Interviewer: The site on this bacterial four-helix bundle protein is a helical surface where hydrophobic side chains lie among charged and polar ones. How does a minibinder cover the first kind while accommodating the second?

The target is: MTSQLRRAAVSVPSNIAEGQGRRTAGEFLNALSIAHGSLREIETQLMLAERLKLIQSKTLESLLNQTTEIGKMLNGLSNSLRKKRTL

The starting binder is: DEIEDMLEEVEEELEELKKEVDDDDEILNMLINFFEMIKNGYKKAKKLAEEDDDDDDDDEKDLKLALKIIKKMLKLLTVLIKEYKKYIKANQ

Structure prediction before any mutation:
């Protein structure tokens, strides 16, 4: 049974395999949310480290470029997975 | 597997770093927590790939993106560990 069959038959119960797929995607979305939080925590510590002169400003800029790129990729993947859950 | 090799290498670097600082070091704990998050993300990405329908080309694209993200996070973590080791040695 597919997600399209579920929507076409509005009150038809889902099968077990379809339910597992949605639960696993939800678990992955939770993991991506945790990754976003960890990334922001790292960015905060990097800015603190630069303010405390533990790293140079050039080093901070390079690392923040990396965290920004990763954050954009996390957003893209999260959006893709959300679309799969709503089908 | 390239990511599994990278995970093993980073874990070894973190074990070395643990010998240089106290167990309650805030930066060490942040690095360890980031590493554990990456490991868990990799495990979940593999699990999602095992449960995806082969008829959906977007599932393969999502897996490739997830693995690329994991590689970039591991590379970032490697740089963070190296920068912290440099700081520690400069202050010993």
């Amino acid at each position: 049974m597919t997600s399209q069959l579920r929507r076409a038959a509005v009150s038809v119960p889902s099968n077990i395999a379809e339910g597992q797929g949605r639960r696993t995607a939800g678990e992955f979305l939770n993991a991506l949310s945790i990754a976003h939080g960890s990334l922001r925590e790292i960015e905060t510590q990097l800015m603190l480290a630069e303010r405390l002169k533990l790293i140079q400003s050039k080093t901070l800029e390079s690392l923040l470029n990396q965290t920004t790129e990763i954050g954009k990729m996390l957003n893209g993947l999260s959006n893709s997975l959300r679309k799969k859950r709503t089908l | 597997d390239e990511i599994e090799d990278m995970l093993e290498e980073v874990e070894e670097e973190l074990e070395e770093l643990k010998k240089e600082v106290d167990d309650d070091d805030e930066i060490l704990n942040m690095l360890i927590n980031f590493f554990e998050m990456i490991k868990n993300g990799y495990k979940k990405a593999k699990k999602l790939a095992e449960e995806d329908d082969d008829d959906d080309d977007d599932d393969e694209k999502d897996l490739k993106l997830a693995l690329k993200i994991i590689k970039k996070m591991l590379k970032l973590l490697t740089v963070l560990i190296k920068e912290y080791k440099k700081y520690i040695k400069a202050n010993q």

Designer: It lays its second and third helices against that surface. The structures and effects discussed here are all computed predictions for the interface, not measurements.

Interviewer: Tighter or looser binding after the binder substitutions N40Y and N91H?

Designer: Tighter, as predicted. Position 40 in helix 2 and position 91 in helix 3 make no steady target contact before or after, so contacts don't explain the gain. This mutant becomes the working design.

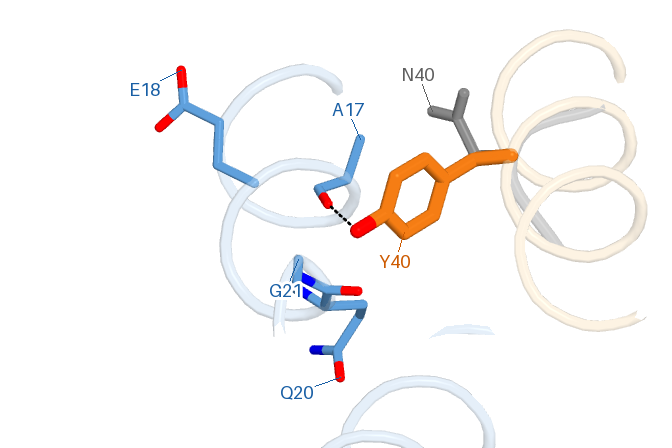
Binder substitution N40Y near target Q20 and G21, with the old side chain gray, the new one orange and target residues blue. Each close-up shows one of several predicted models, with close polar atoms joined by dashes; a bond that most other predictions lack is treated as absent in the text.

Interviewer: Should K72W be considered a downgrade from the working design?

Designer: Yes, a large predicted downgrade. Binder K72, in helix 3, packs against target E69, I70 and M73 and forms a salt bridge with E69. With tryptophan, no reliable pose emerges. Lysine probably suits this spot because its slender chain covers hydrophobic neighbours while its tip meets an acid.

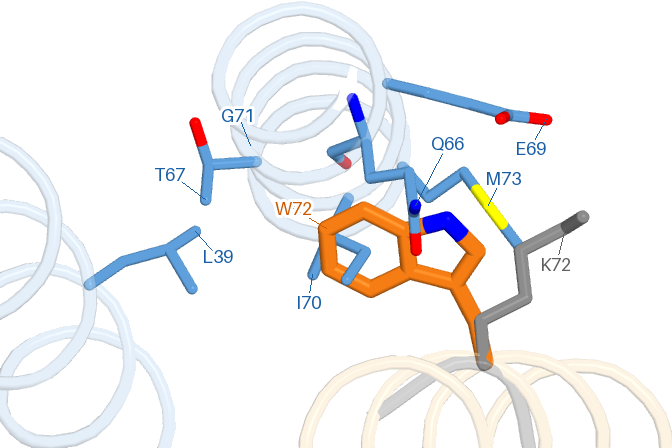
Binder K72W beside target E69, I70 and M73.

Interviewer: I'm worried M30T might wreck binding. Should I be?

Designer: Somewhat: binding is predicted to worsen. Binder M30, in helix 2, rests against target E41, I42 and Q45, whereas threonine only grazes them. The shorter side chain seems to lack the reach, so methionine stays.

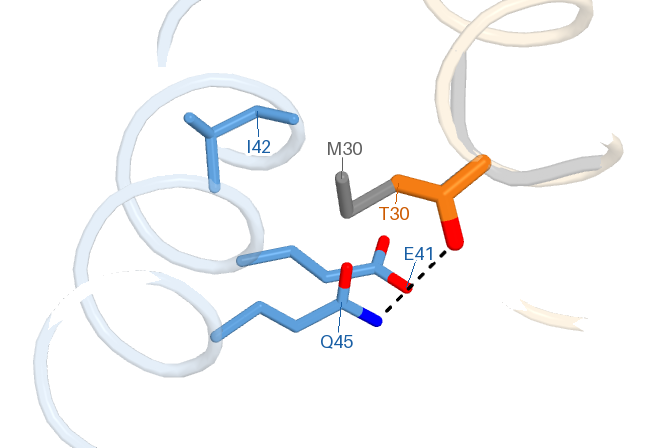
Binder M30T with target E41, I42 and Q45.

Interviewer: State whether Y40H with D62N is favourable or unfavourable for binding.

Designer: Unfavourable in the model. Binder position 40 still has no steady partner. In helix 3, N62 keeps the aspartate's contact with target L77 and hydrogen bond to S80, but loses its salt bridge to K84. The pose shifts, and binder D56 pairs with that lysine. Either substitution could be responsible, and neither is kept.

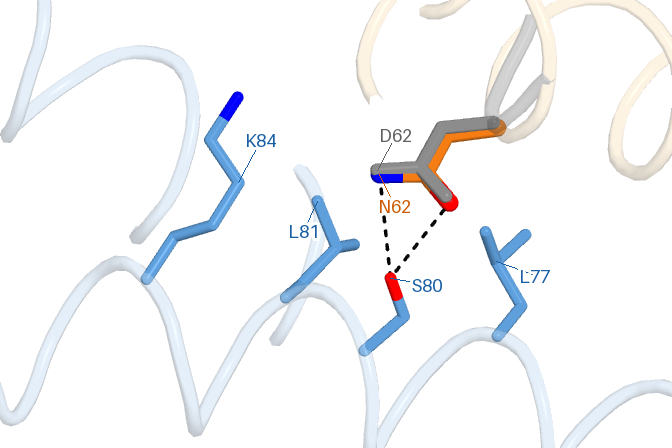
Binder D62N with target L77, S80, L81 and K84.

Interviewer: And M37A with D62N: tighter or looser?

Designer: Much tighter, by prediction. Binder M37, in helix 2, touches target A35; alanine touches both I34 and A35. Binder N62 again gives up the K84 salt bridge, but holds target L77 and S80 and adds L81. Binder Y40 now meets target I34, binder F34 trades target S38 for L39, and binder L65 loses target M73. A smaller residue at 37 may let the helices settle together, though the credit belongs to the pair. Both enter the working design.

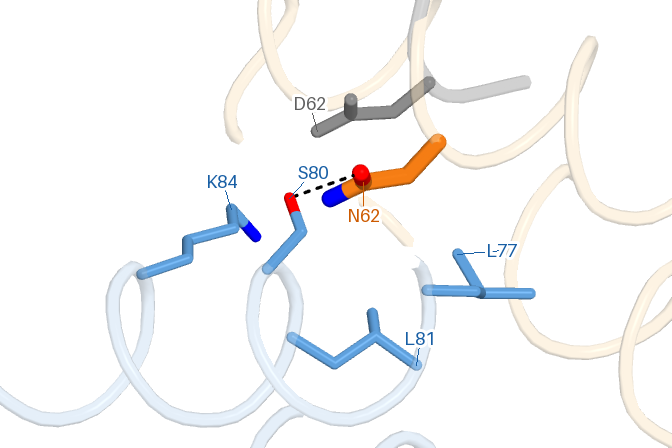
Binder D62N, here made with M37A, beside target L77, S80, L81 and K84.

Interviewer: Would E36L with K72V count as a downgrade?

Designer: Yes, a severe one in the prediction. Binder position 36, in helix 2, has no steady contact either way. V72 still touches target I70 and M73 but loses E69 and its salt bridge, while binder F34 regains target S38. Both replacements for K72 remove its charge, which suggests that charge matters, although E36L may contribute here.

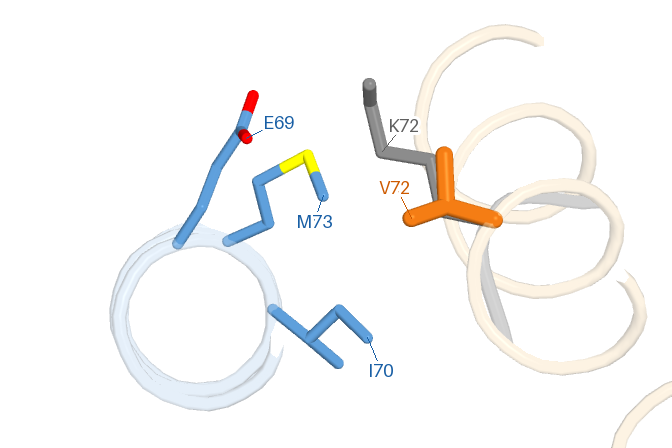
Binder K72V with target E69, I70 and M73.

Interviewer: Should I worry about E26D with K44R?

Designer: No, they seem to leave predicted binding alone. Both lie in helix 2. Binder E26 only brushes target Q45, and aspartate has no steady contact. R44, like the lysine, lies against target E27, F28 and A31 and forms a salt bridge with E27. Either long, positive side chain appears adequate. The working design is unchanged.

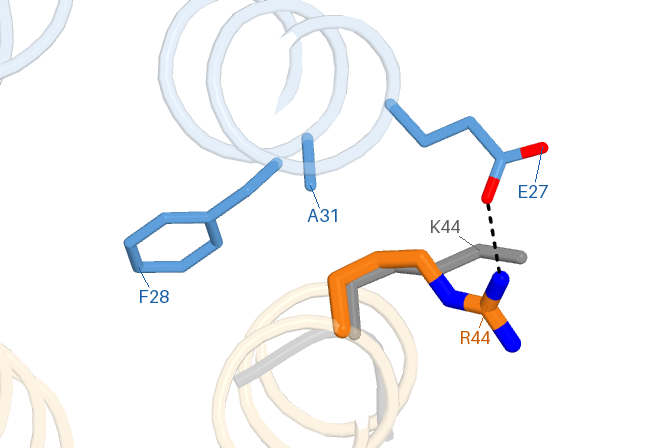
Binder K44R with target E27, F28 and A31.

Interviewer: Is L48Q with L76R favourable or unfavourable?

Designer: Strongly unfavourable, as modelled. Binder L48, in helix 2, covers target T24, A25 and F28; binder L76, in helix 3, covers target Q66, T67 and I70. The mutant cannot be placed with confidence. Burying an amide or a charge without a partner is costly, which may explain this, but the two effects can't be separated.

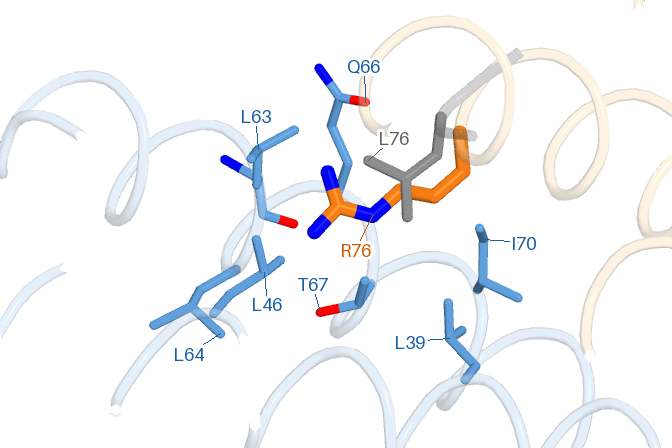
Binder L76R near target Q66, T67 and I70.

Interviewer: Tighter or looser after F34I?

Designer: Predicted to be far looser. Binder F34, in helix 2, sits against target L39 and I42, and isoleucine leaves the complex without a dependable pose. Being hydrophobic is apparently not enough: a shorter, branched side chain probably cannot fill the space as the flat ring does.

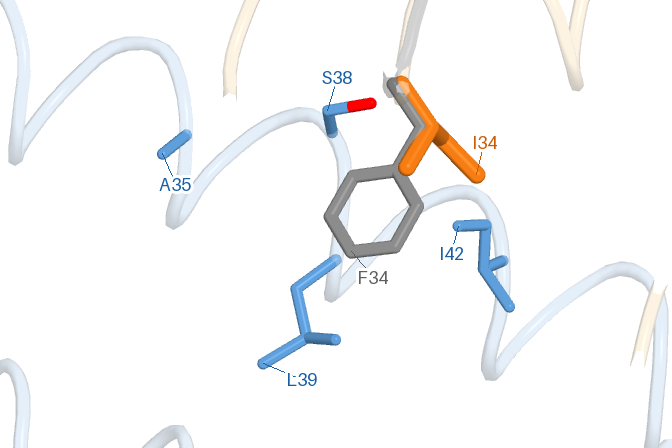
Binder F34I near target A35, S38, L39 and I42.

Interviewer: Is I32V with L80Q a step down from the working design?

Designer: Yes, a long step down in the model. Binder position 32, in helix 2, has no steady target contact with either residue. Binder L80, in helix 3, spans target I42, L46 and L63, while glutamine keeps only I42. Binder E83 picks up target T59. A polar amide plausibly suits that hydrophobic cluster poorly, though I32V could also affect the binder's own packing.

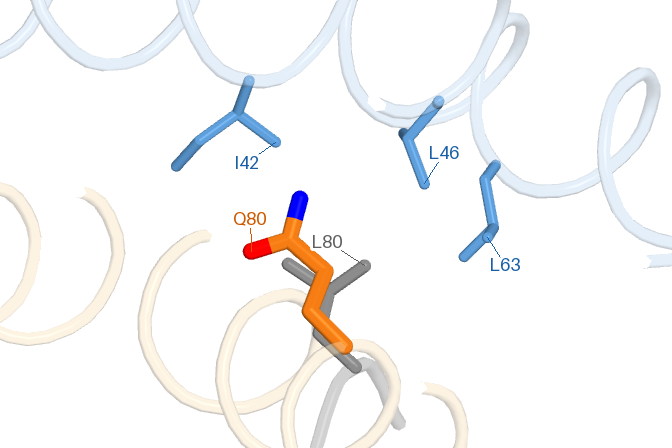
Binder L80Q with target I42, L46 and L63.

Interviewer: Could M30S with F34Y damage binding?

Designer: Yes, binding is expected to weaken. Binder S30 exchanges methionine's packing against target E41, I42 and Q45 for a hydrogen bond to Q45. Binder Y34 keeps target L39 and I42 and adds S38, including a backbone hydrogen bond. The new bonds don't rescue the pair. Lost reach at 30 would fit the M30T result, but tyrosine's own effect is unknown.

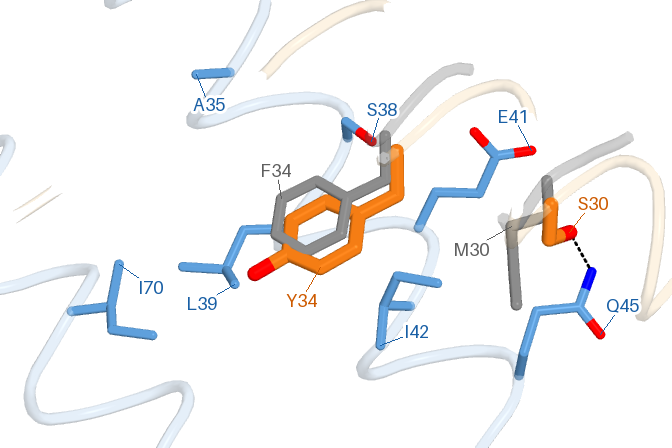
Binder F34Y and M30S with target S38, L39, E41, I42 and Q45.

Interviewer: State how I69T with L80M affects binding.

Designer: Very unfavourably, the prediction says. Binder I69, in helix 3, contacts target M73, L74 and L77; threonine loses L77. Binder M80 retains only target I42, as glutamine did, so leucine's shape may matter as well as its hydrophobicity. Binder L65 gains target M73 and binder A66 gains target L77, which binder N62 loses. Both substituted positions cover less, and either could account for the drop.

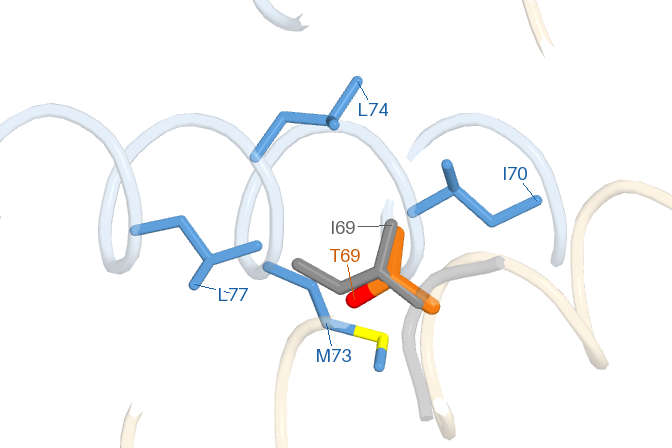
Binder I69T with target M73, L74 and L77.

Interviewer: Tighter or looser with L48Y?

Designer: Tighter in the model. Binder L48 touches target T24, A25 and F28. Tyrosine keeps A25 and F28, lets go of T24 and reaches L81. Binder E51 loses its hydrogen bond to target T24, but a larger ring spanning F28 and L81 seems to outweigh that. Y48 joins the working design.

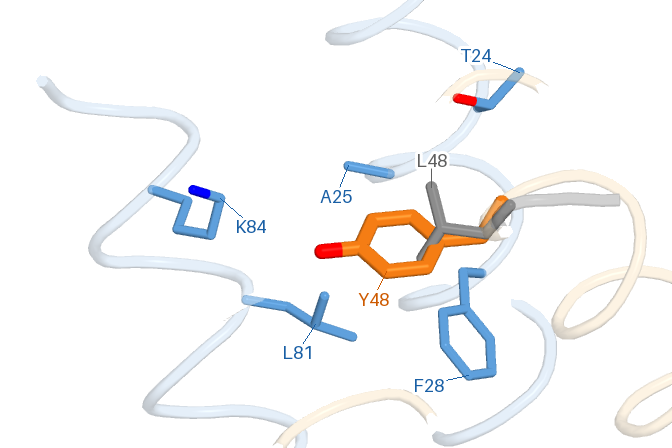
Binder L48Y with target T24, A25, F28 and L81.

Interviewer: Should K47R with K68Q be considered a downgrade?

Designer: No, essentially a lateral move in predicted binding. Binder K47, in helix 2, touches target T24 and forms a salt bridge with E27; arginine loses the bridge and just skims T24. In helix 3, binder Q68 keeps only a trace of lysine's contact with target M73. These contacts appear dispensable, but with no gain the lysines stay.

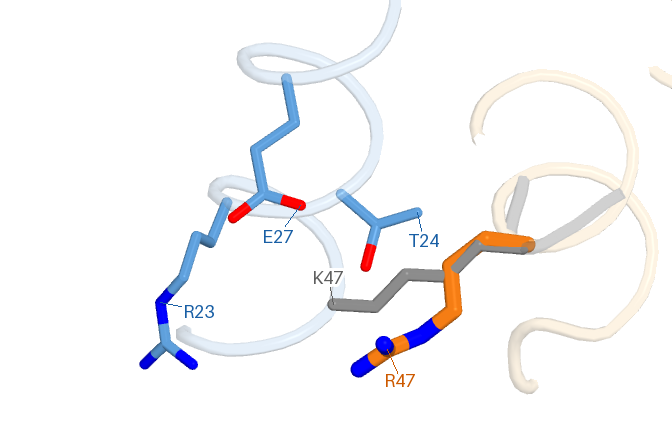
Binder K47R with target R23, T24 and E27.

Interviewer: I'm uneasy about A37L with E51D. Should I be?

Designer: Yes, predicted binding worsens sharply. Binder L37 still touches target I34 and A35, while D51, in helix 2, loses glutamate's contact with target T24. The pose shifts: binder Y40, K44 and K47 lose target I34, A31 and T24 respectively. Binder F34 gains target A35, binder Y48 gains target T24, and binder N33 hydrogen-bonds to target S38. Leucine may be wedging the helices out of position, consistent with the earlier gain involving alanine, but neither mutant isolates position 37.

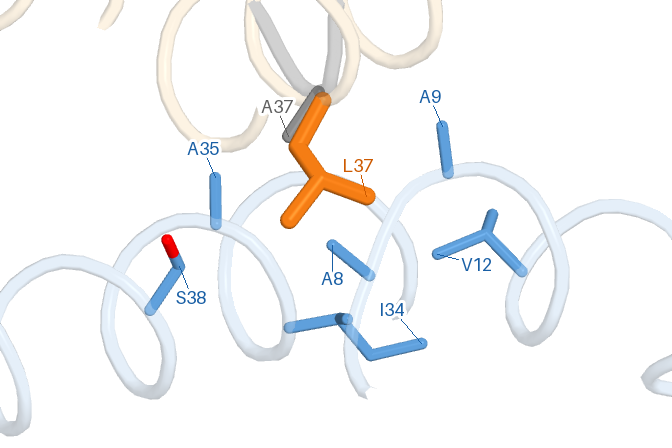
Binder A37L with target I34, A35 and S38.

Interviewer: Favourable or unfavourable: Y40L with D59N?

Designer: Neither; the prediction looks neutral. Binder Y40 touches target A31 and I34, and leucine keeps only A31. In helix 3, binder N59 replaces aspartate's salt bridge to target K84 with a hydrogen bond. A neutral polar partner may suffice there. Neither substitution is kept.

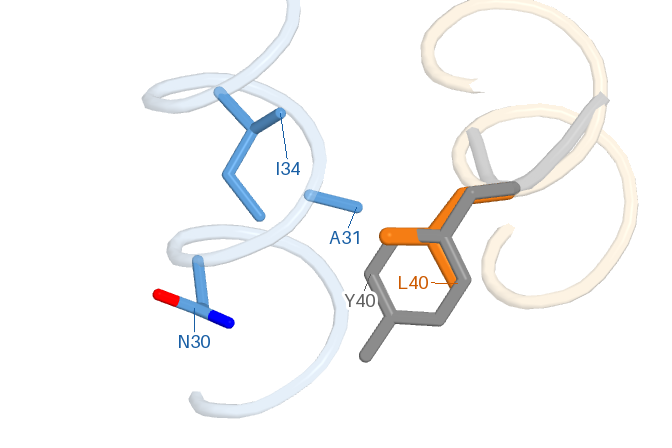
Binder Y40L with target N30, A31 and I34.

Interviewer: Which design comes out best overall?

Designer: The one carrying M37A, N40Y, L48Y, D62N and N91H. Its modelled interface is confident, and its predicted binding is far better than the starting binder's.

Its sequence is: DEIEDMLEEVEEELEELKKEVDDDDEILNMLINFFEAIKYGYKKAKKYAEEDDDDDDDDEKNLKLALKIIKKMLKLLTVLIKEYKKYIKAHQ

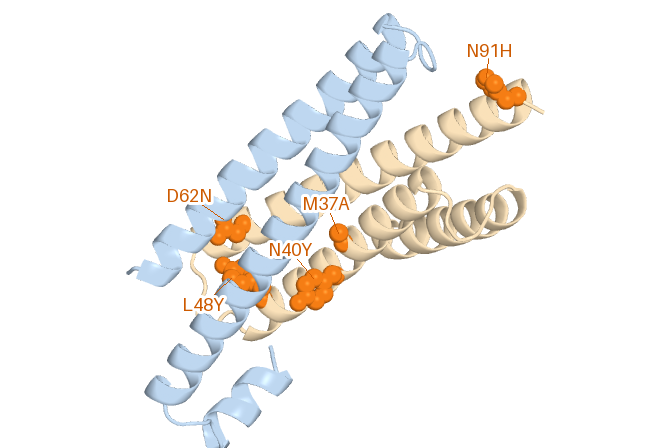
The whole final complex, with the target pale blue, the binder pale orange and side chains that differ from the start as orange spheres.

Interviewer: So what does this target want from a binder?

Designer: The predictions favour closely fitted hydrophobic packing bordered by polar partners. The clearest evidence, from single substitutions, supports a long M30 against target I42 and its neighbours, an aromatic F34 against target L39 and I42, Y48 across target F28 and L81, and a slender, positive K72 beside target E69.

Paired substitutions suggest keeping a small residue at binder position 37, opposite target I34 and A35. They also favour branched hydrophobic side chains along helix 3: binder I69 against target L74 and L77, L76 against target I70, and L80 against target I42, L46 and L63.

The border looks more forgiving. Binder position 44 seems to accept lysine or arginine beside target E27, and positions 59 and 62 can carry neutral amides near target K84 and S80, depending on the accompanying substitutions. The predictions argue against shortening the main packing residues, putting polar groups into the hydrophobic clusters, crowding position 37 or removing the charge at 72.